# A minibinder against an AAA+ lid domain protein

The target was an AAA ATPase AAA+ lid domain-containing protein from Euteleostomi.

Target sequence: MGQREQILKLILENESVDHSVNLVDVSRETDGFSGSDLREMCRDAALLCVRDFVHAQNDSPTEDFIRPIHQSDLQKAVGKMKKSKMAGGHGGLLHAALD

Starting binder sequence: SSADEERERLARKAVRFLKRQLKDNPAAEKYLRRLERLVRKIKEAADAGASEDEIYEYELRFLRLFEKVLRKFGVVSQAARALVEIIAEILKVQ

In silico complex, binder last:
Amino acid sequence: MGQREQILKLILENESVDHSVNLVDVSRETDGFSGSDLREMCRDAALLCVRDFVHAQNDSPTEDFIRPIHQSDLQKAVGKMKKSKMAGGHGGLLHAALD
Amino acid sequence: SSADEERERLARKAVRFLKRQLKDNPAAEKYLRRLERLVRKIKEAADAGASEDEIYEYELRFLRLFEKVLRKFGVVSQAARALVEIIAEILKVQ
């Protein structure tokens, strides 16, 4: 939805984001996500970039930066959030809340 | 040991990240030097076989100063927050 796209833009405004990232697609995949879900998702995507930085074995001066967030980082974060939401609902919250 | 080498490497990489973020800000230079001294103290304590409590104290001071520098100089990205979490995990500050 357009509101989620605007929230994503705000959350990511201070991040290095690859120019090919399509936030319209991300907003479509995140139906039902709260603003806090979107913020945690973007944190998870940034974490992937930082883990690559931390685990890089070459310490050359030209590799001392954290790579921009790419669409695949956001897609992985969306998938992780969906699994977390399903596990919570499957594990009992859905059962208790709907029954 | 290789665990000690990884901890020092990570702390050095974290300081290089801050240097890159703050390269055009001379007010940050003294804080970056303080961070470098703490990295050296962590390595020196580990090499000397210091207790986990002694190493933990230096690691906690490093993390506190790192977070202070982020806040003071406006490094407010999710990447910066994620780096803090990884540093805490790897330096055993948790």

All structures and binding effects described here were computed, and none was measured.

## The contacts around target F53

The first step was L83I, on binder helix 4, where the leucine lay against target V50 and F53. Relative to the parent, at this point the starting design, predicted binding deteriorated, and the leucine stayed. The variant could not be placed reliably on the target, so there were no new contacts to inspect. Isoleucine is about as hydrophobic as leucine but branches closer to the backbone, which suggests that shape mattered here.

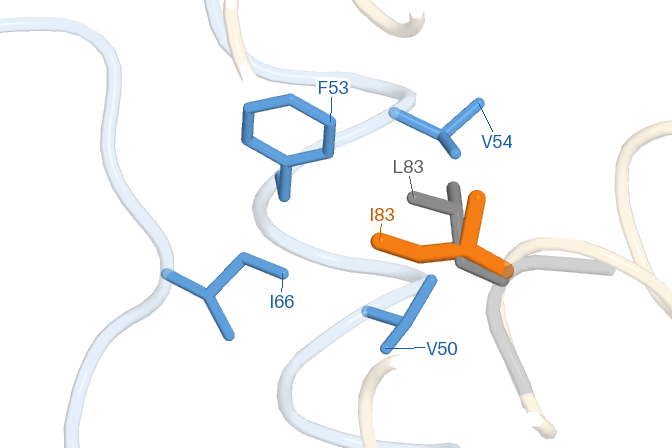
L83I near target V50, F53, V54 and I66, with the old side chain in gray, the new one in orange and the target's residues in blue. These views use one predicted model apiece and draw its polar contacts as dashes; some don't hold up in repeat predictions, and the text doesn't count them.

K13H changed a helix 1 lysine that rested against target F53 and hydrogen-bonded to its backbone. The variant looked like a worse binder than the parent in the prediction and was dropped. Its bound arrangement was uncertain. Histidine is shorter and stiffer than lysine, and probably could not both cover the ring and reach the backbone.

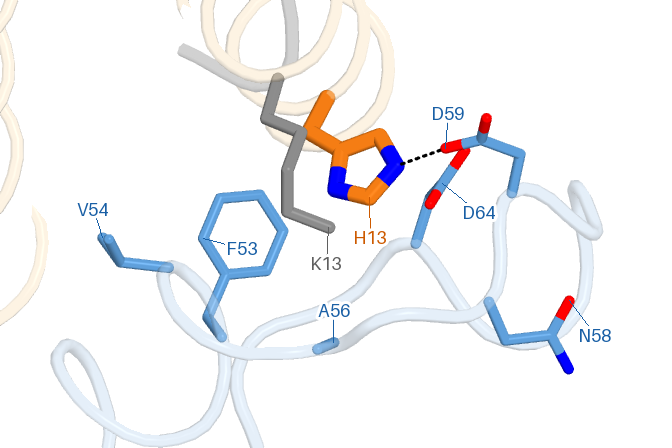
K13H with target F53, V54, A56, N58, D59 and D64.

## Along binder helices 4 and 1

R81Y replaced a helix 4 arginine that had no consistent partner on the target. Predicted binding held steady, and the parent was retained. The tyrosine only grazed target R43, apparently too lightly to contribute.

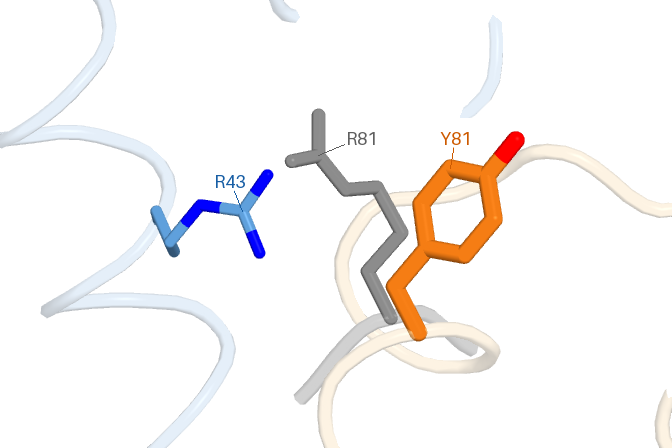
R81Y beside target R43.

On helix 1, F17V replaced a phenylalanine that leaned on target I66. The substitution reduced predicted affinity and was not kept. No dependable model of the complex emerged. Valine is much smaller and less comfortable in a helix, so it may have left a gap over I66 or unsettled the local backbone.

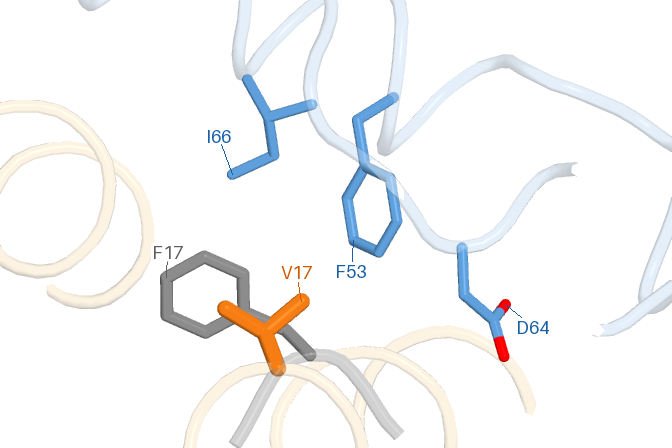
F17V with target F53, D64 and I66.

A turn further along helix 1, R20M exchanged an arginine that lay against target F65. The variant was predicted to bind much as the parent did, and the arginine stayed. Methionine merely brushed target D64, while V76, in a binder loop, gained a contact with target N14. Either the F65 contact was worth little or the gain elsewhere made up for it.

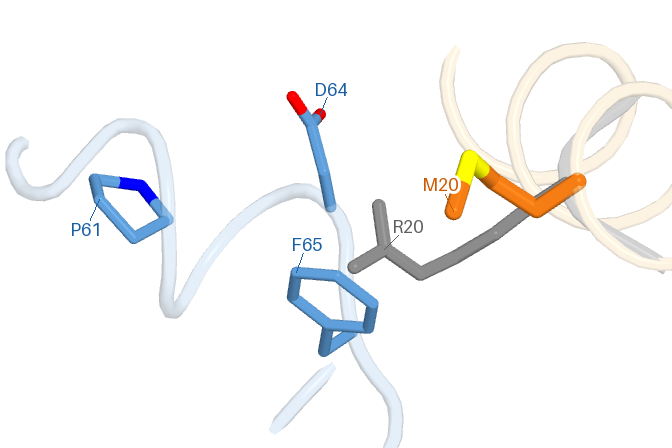
R20M with target P61, D64 and F65.

R81Q returned to the helix 4 arginine that lacked a lasting target contact. Next to the parent, this variant was modelled to bind about equally well, and it was not carried forward. Glutamine found no regular partner either. With arginine, tyrosine and glutamine all faring alike, position 81 seemed to lie outside the working interface.

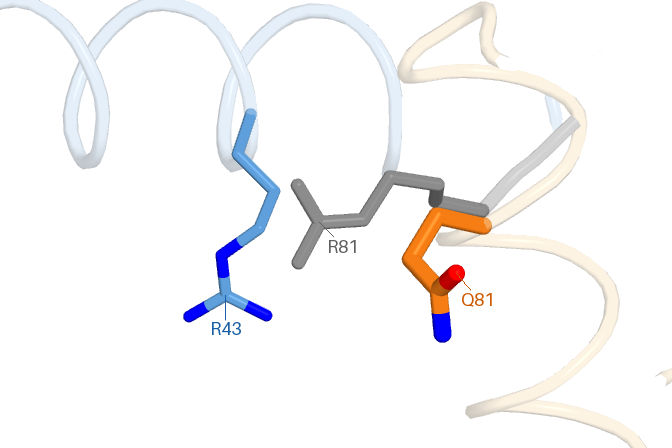
R81Q beside target R43.

L10V shortened the helix 1 leucine that touched target V54. Relative to the parent, predicted binding was essentially unchanged, and the leucine remained. Valine still reached V54, so a smaller aliphatic side chain appeared sufficient for this contact.

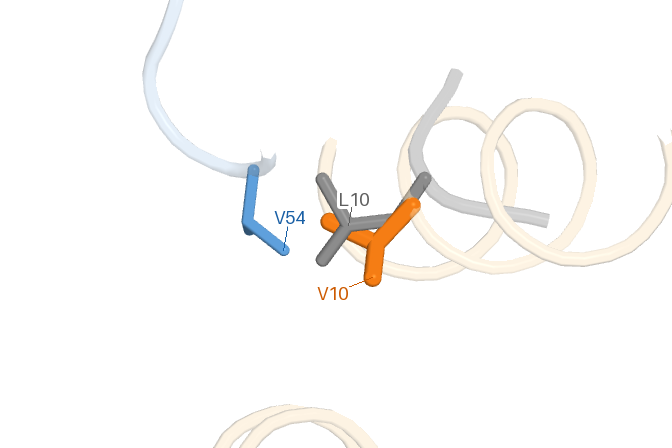
L10V beside target V54.

## Facing the target loop from D59 to I66

F17L put leucine in place of the helix 1 ring that contacted target I66. The modelled variant looked like a poorer binder than the parent and was set aside. Its position on the target could not be assigned with confidence. Leucine suits a helix well, so helix preference could not account for both this result and F17V. The simpler reading was that the site needed the size or flat face of phenylalanine.

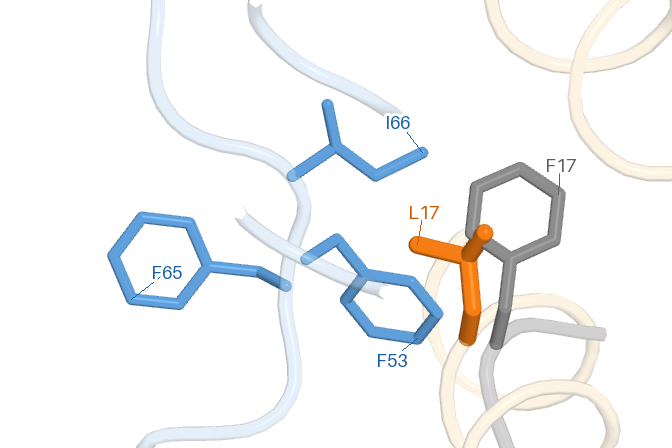
F17L with target F53, F65 and I66.

R16I removed a helix 1 arginine that formed salt bridges with target D59 and D64 and also lay along D64. The takeaway was that predicted binding held steady, so the parent stood. Isoleucine kept the contact with D64, while binder L83 lost its contact with target F53. The salt bridges seemed to offer little net benefit, as is common when charged groups can be satisfied nearly as well by water.

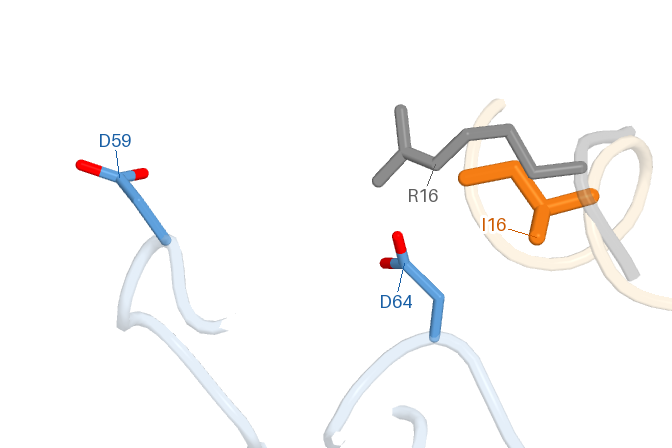
R16I with target D59 and D64.

R16E reversed the charge of the same arginine, the partner of target D59 and D64. The substitution was roughly neutral for predicted affinity and was not adopted. Glutamate rested against D64 despite their like charges, and binder V76 picked up a contact with target N14. In this parent, the charge at position 16 appeared to matter little.

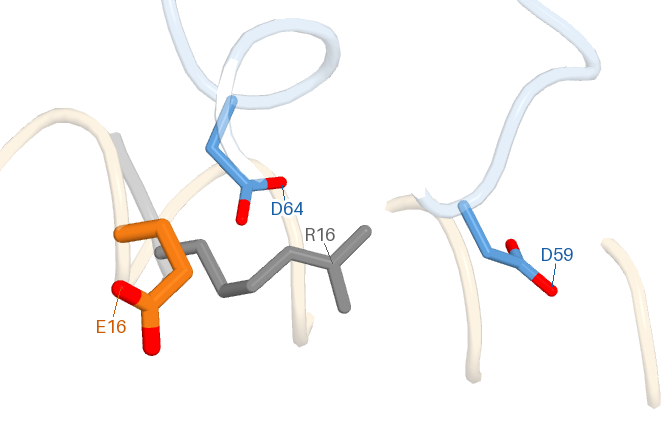
R16E with target D59 and D64.

## Binder helix 4 and the target helix around R43

Q78L altered a glutamine near the start of helix 4, which lay against target E15 and hydrogen-bonded to it through the binder's backbone. The variant was predicted to bind far more tightly and became the new parent. Leucine preserved both interactions with E15 and added a contact with target C42. A backbone hydrogen bond can survive a change of side chain, and the gain probably came from seating a nonpolar group against the cysteine, where a polar amide would be costly to bury.

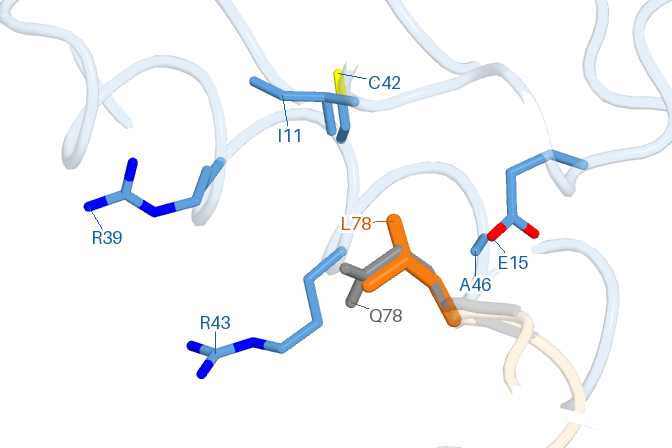
Q78L among target I11, E15, R39, C42, R43 and A46.

One turn along helix 4, A82R replaced a small alanine that touched target L47 and V50. Next to the Q78L parent, the variant was predicted to bind better, and it was carried forward. Arginine formed a salt bridge with target D44, hydrogen-bonded to the backbone of target R43, and lay along R43 and L47. Elsewhere, binder F17 gained a contact with target F53, and binder R20 lost one with target D64. The long side chain likely served twice, its stem covering nonpolar surface and its tip finding polar partners, which seemed to outweigh the nearby positive charge of R43.

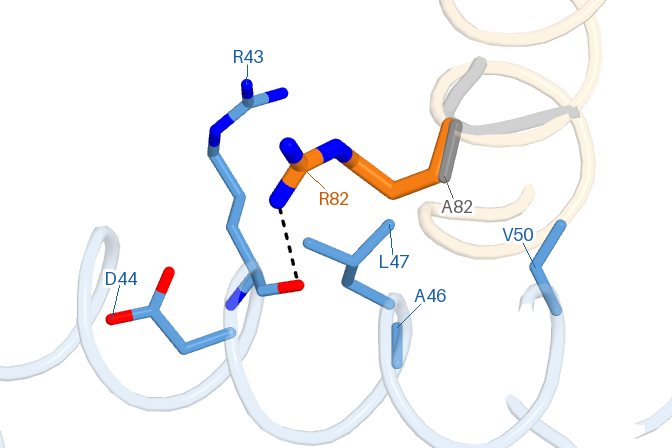
A82R with target R43, D44, A46, L47 and V50.

## Binder helix 3, helix 1 and the loop before helix 4

Y58I changed a helix 3 tyrosine with no sustained target contact. Relative to the parent, now Q78L/A82R, predicted binding stayed about the same, and the tyrosine was retained. Isoleucine did not engage the target either, consistent with a position away from the interface.

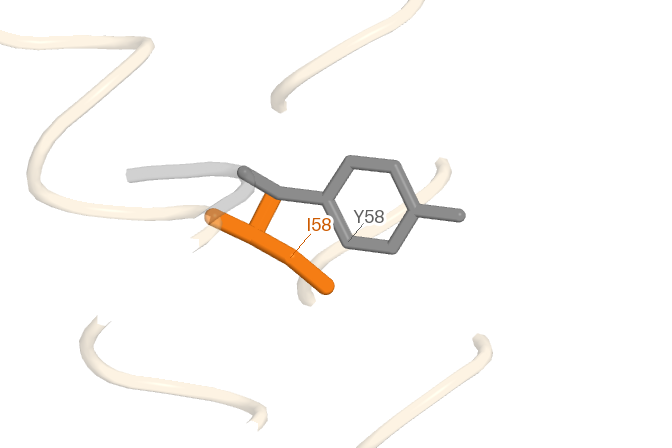
Y58I, with no target residue near enough to be drawn.

L10Y introduced an aromatic ring where the helix 1 leucine met target V54. The variant looked like a far worse binder than the parent in the prediction and was discarded. Tyrosine still touched V54, so the contacts alone did not explain the loss. Since valine had been tolerated, albeit in an earlier parent, the site may accept compact aliphatic groups but not a bulky ring with a hydroxyl.

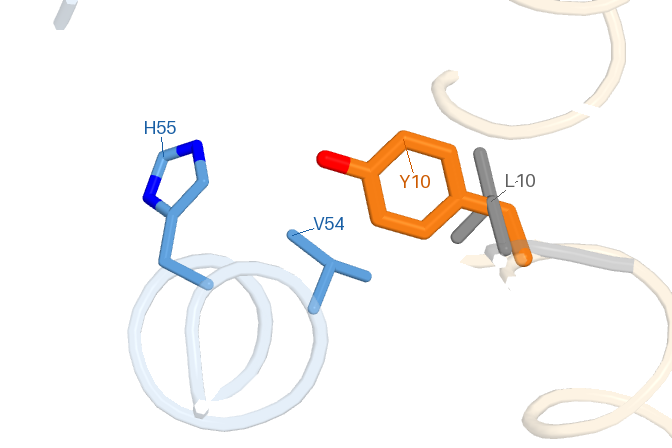
L10Y with target V54 and H55.

S77E changed a serine in the loop before helix 4 that made only glancing contact with target N14 and E15. Here predicted binding deteriorated sharply, and the serine stayed. The variant had no trustworthy bound structure. Glutamate may have been repelled by E15, or it may have disturbed the start of the helix, where the backbone of binder residues 78 and 79 bonded to E15. Serine often caps helices in such places, so a light contact need not mean a minor role.

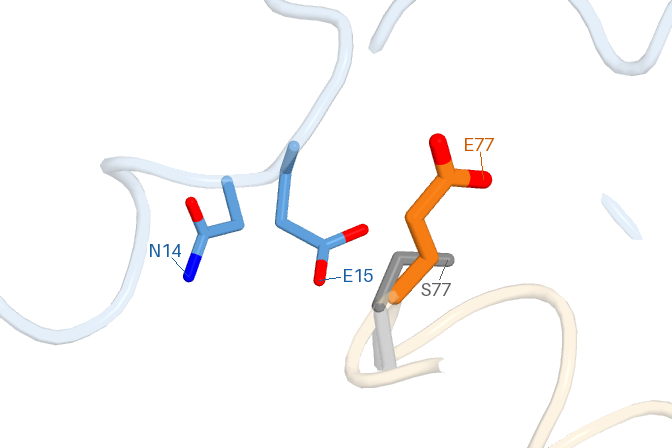
S77E with target N14 and E15.

## The charged contacts at target R43, D44 and D64

E85D shortened a helix 4 glutamate that formed a salt bridge with target R43. The substitution greatly reduced predicted affinity and was rejected. Aspartate still paired with R43, but binder R82 lost its salt bridge to target D44, and binder F17 lost contact with target F53. Holding R43 with a shorter side chain may have shifted the binder at the expense of those contacts. Aspartate's weaker preference for helices could also have contributed.

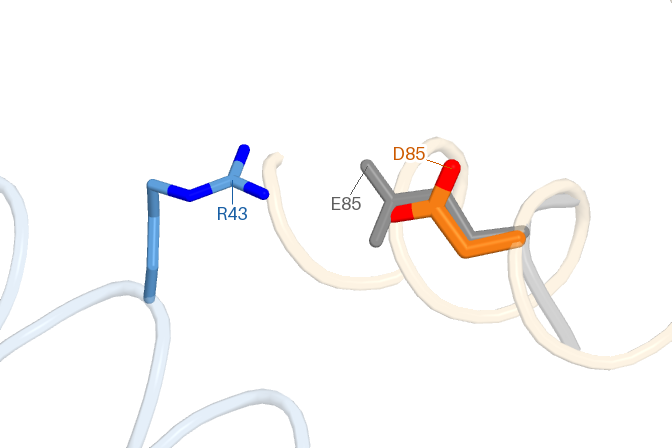
E85D beside target R43.

R16I was then tried in the Q78L/A82R parent, where the helix 1 arginine lay against target D64 and formed a salt bridge with it, though no longer with D59. The variant was predicted to bind more tightly and became the parent. Isoleucine stayed against D64, binder R9 gained a hydrogen bond to the backbone of target V54, and binder L83 again lost contact with target F53. The same substitution had been neutral in the starting design. Here the arginine perhaps had less to give up, and helix 1 may have settled so that R9 could reach the target.

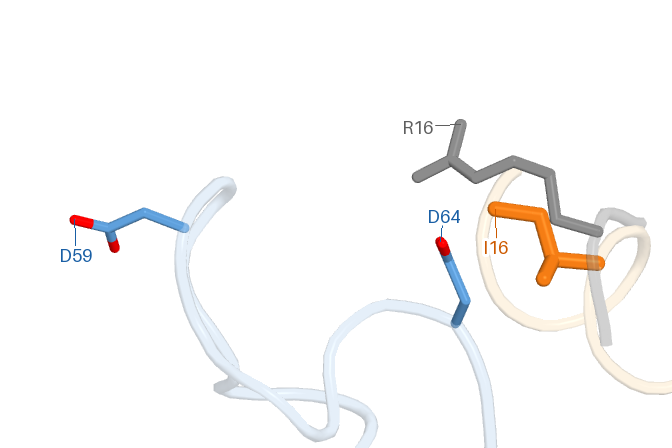
R16I with target D59 and D64.

R82Q replaced the helix 4 arginine that paired with target D44, hydrogen-bonded to the backbone of target R43, and lay across R43, A46 and L47. Next to the parent, the variant was predicted to bind worse, so the arginine was kept. Glutamine preserved the hydrogen bond and touched target L47 and V50, but the D44 salt bridge disappeared, as did the one between binder E85 and target R43. Together with E85D, this suggested that the two salt bridges supported each other, since changing either binder residue broke the other's pairing.

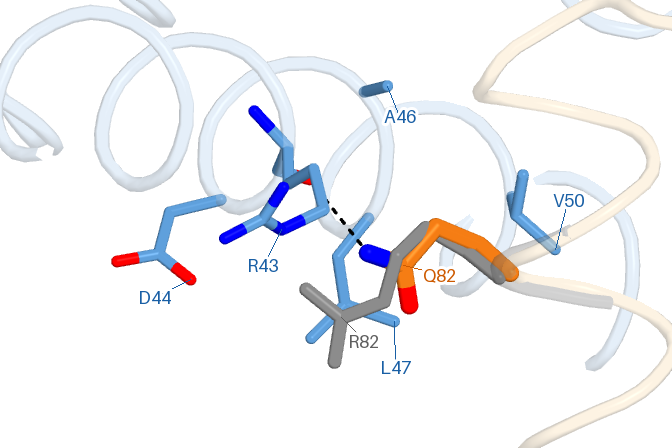
R82Q with target R43, D44, A46, L47 and V50.

## The interface as a whole

The best design was R16I/Q78L/A82R. It was predicted to bind far better than the starting design, and its interface was modelled with confidence.

Final binder sequence: SSADEERERLARKAVIFLKRQLKDNPAAEKYLRRLERLVRKIKEAADAGASEDEIYEYELRFLRLFEKVLRKFGVVSLAARRLVEIIAEILKVQ

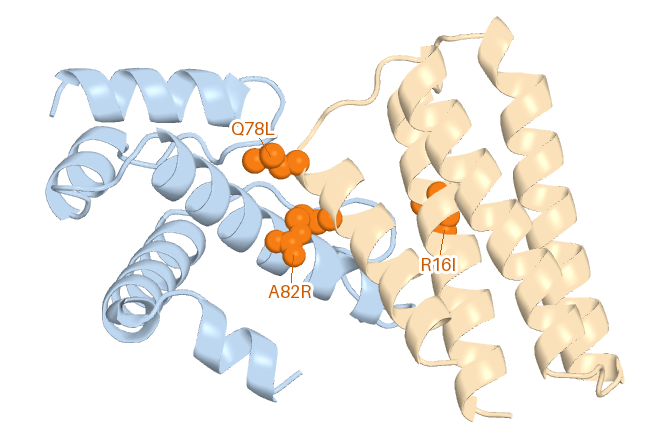
The whole final complex, with the target in pale blue, the binder in pale orange and the side chains that differ from the start as orange spheres.

The predictions favored a binder that covered the target's nonpolar surface at L47, V50, F53, V54 and I66 with closely fitting side chains. On the binder, that meant phenylalanine at 17, leucine at 83 and a compact aliphatic residue at 10, with lysine at 13 reaching the backbone of target F53. Binder A79 and I86 also lay on this surface but were never varied.

On helix 4, the predictions favored leucine at 78, the source of the largest gain, reaching target C42 while its backbone stayed bonded to target E15. They also favored long, oppositely charged side chains at 82 and 85, arginine for target D44 and glutamate for target R43. Charge was dispensable at binder position 16, where isoleucine was preferred once L78 and R82 were present, and positions 20, 58 and 81 were indifferent to the substitutions tried.

The binder changes to avoid, according to the predictions, were smaller aliphatic residues at 17, isoleucine at 83, histidine at 13, tyrosine at 10, glutamate at 77 beside target E15, and any neutralizing of R82 or shortening of E85.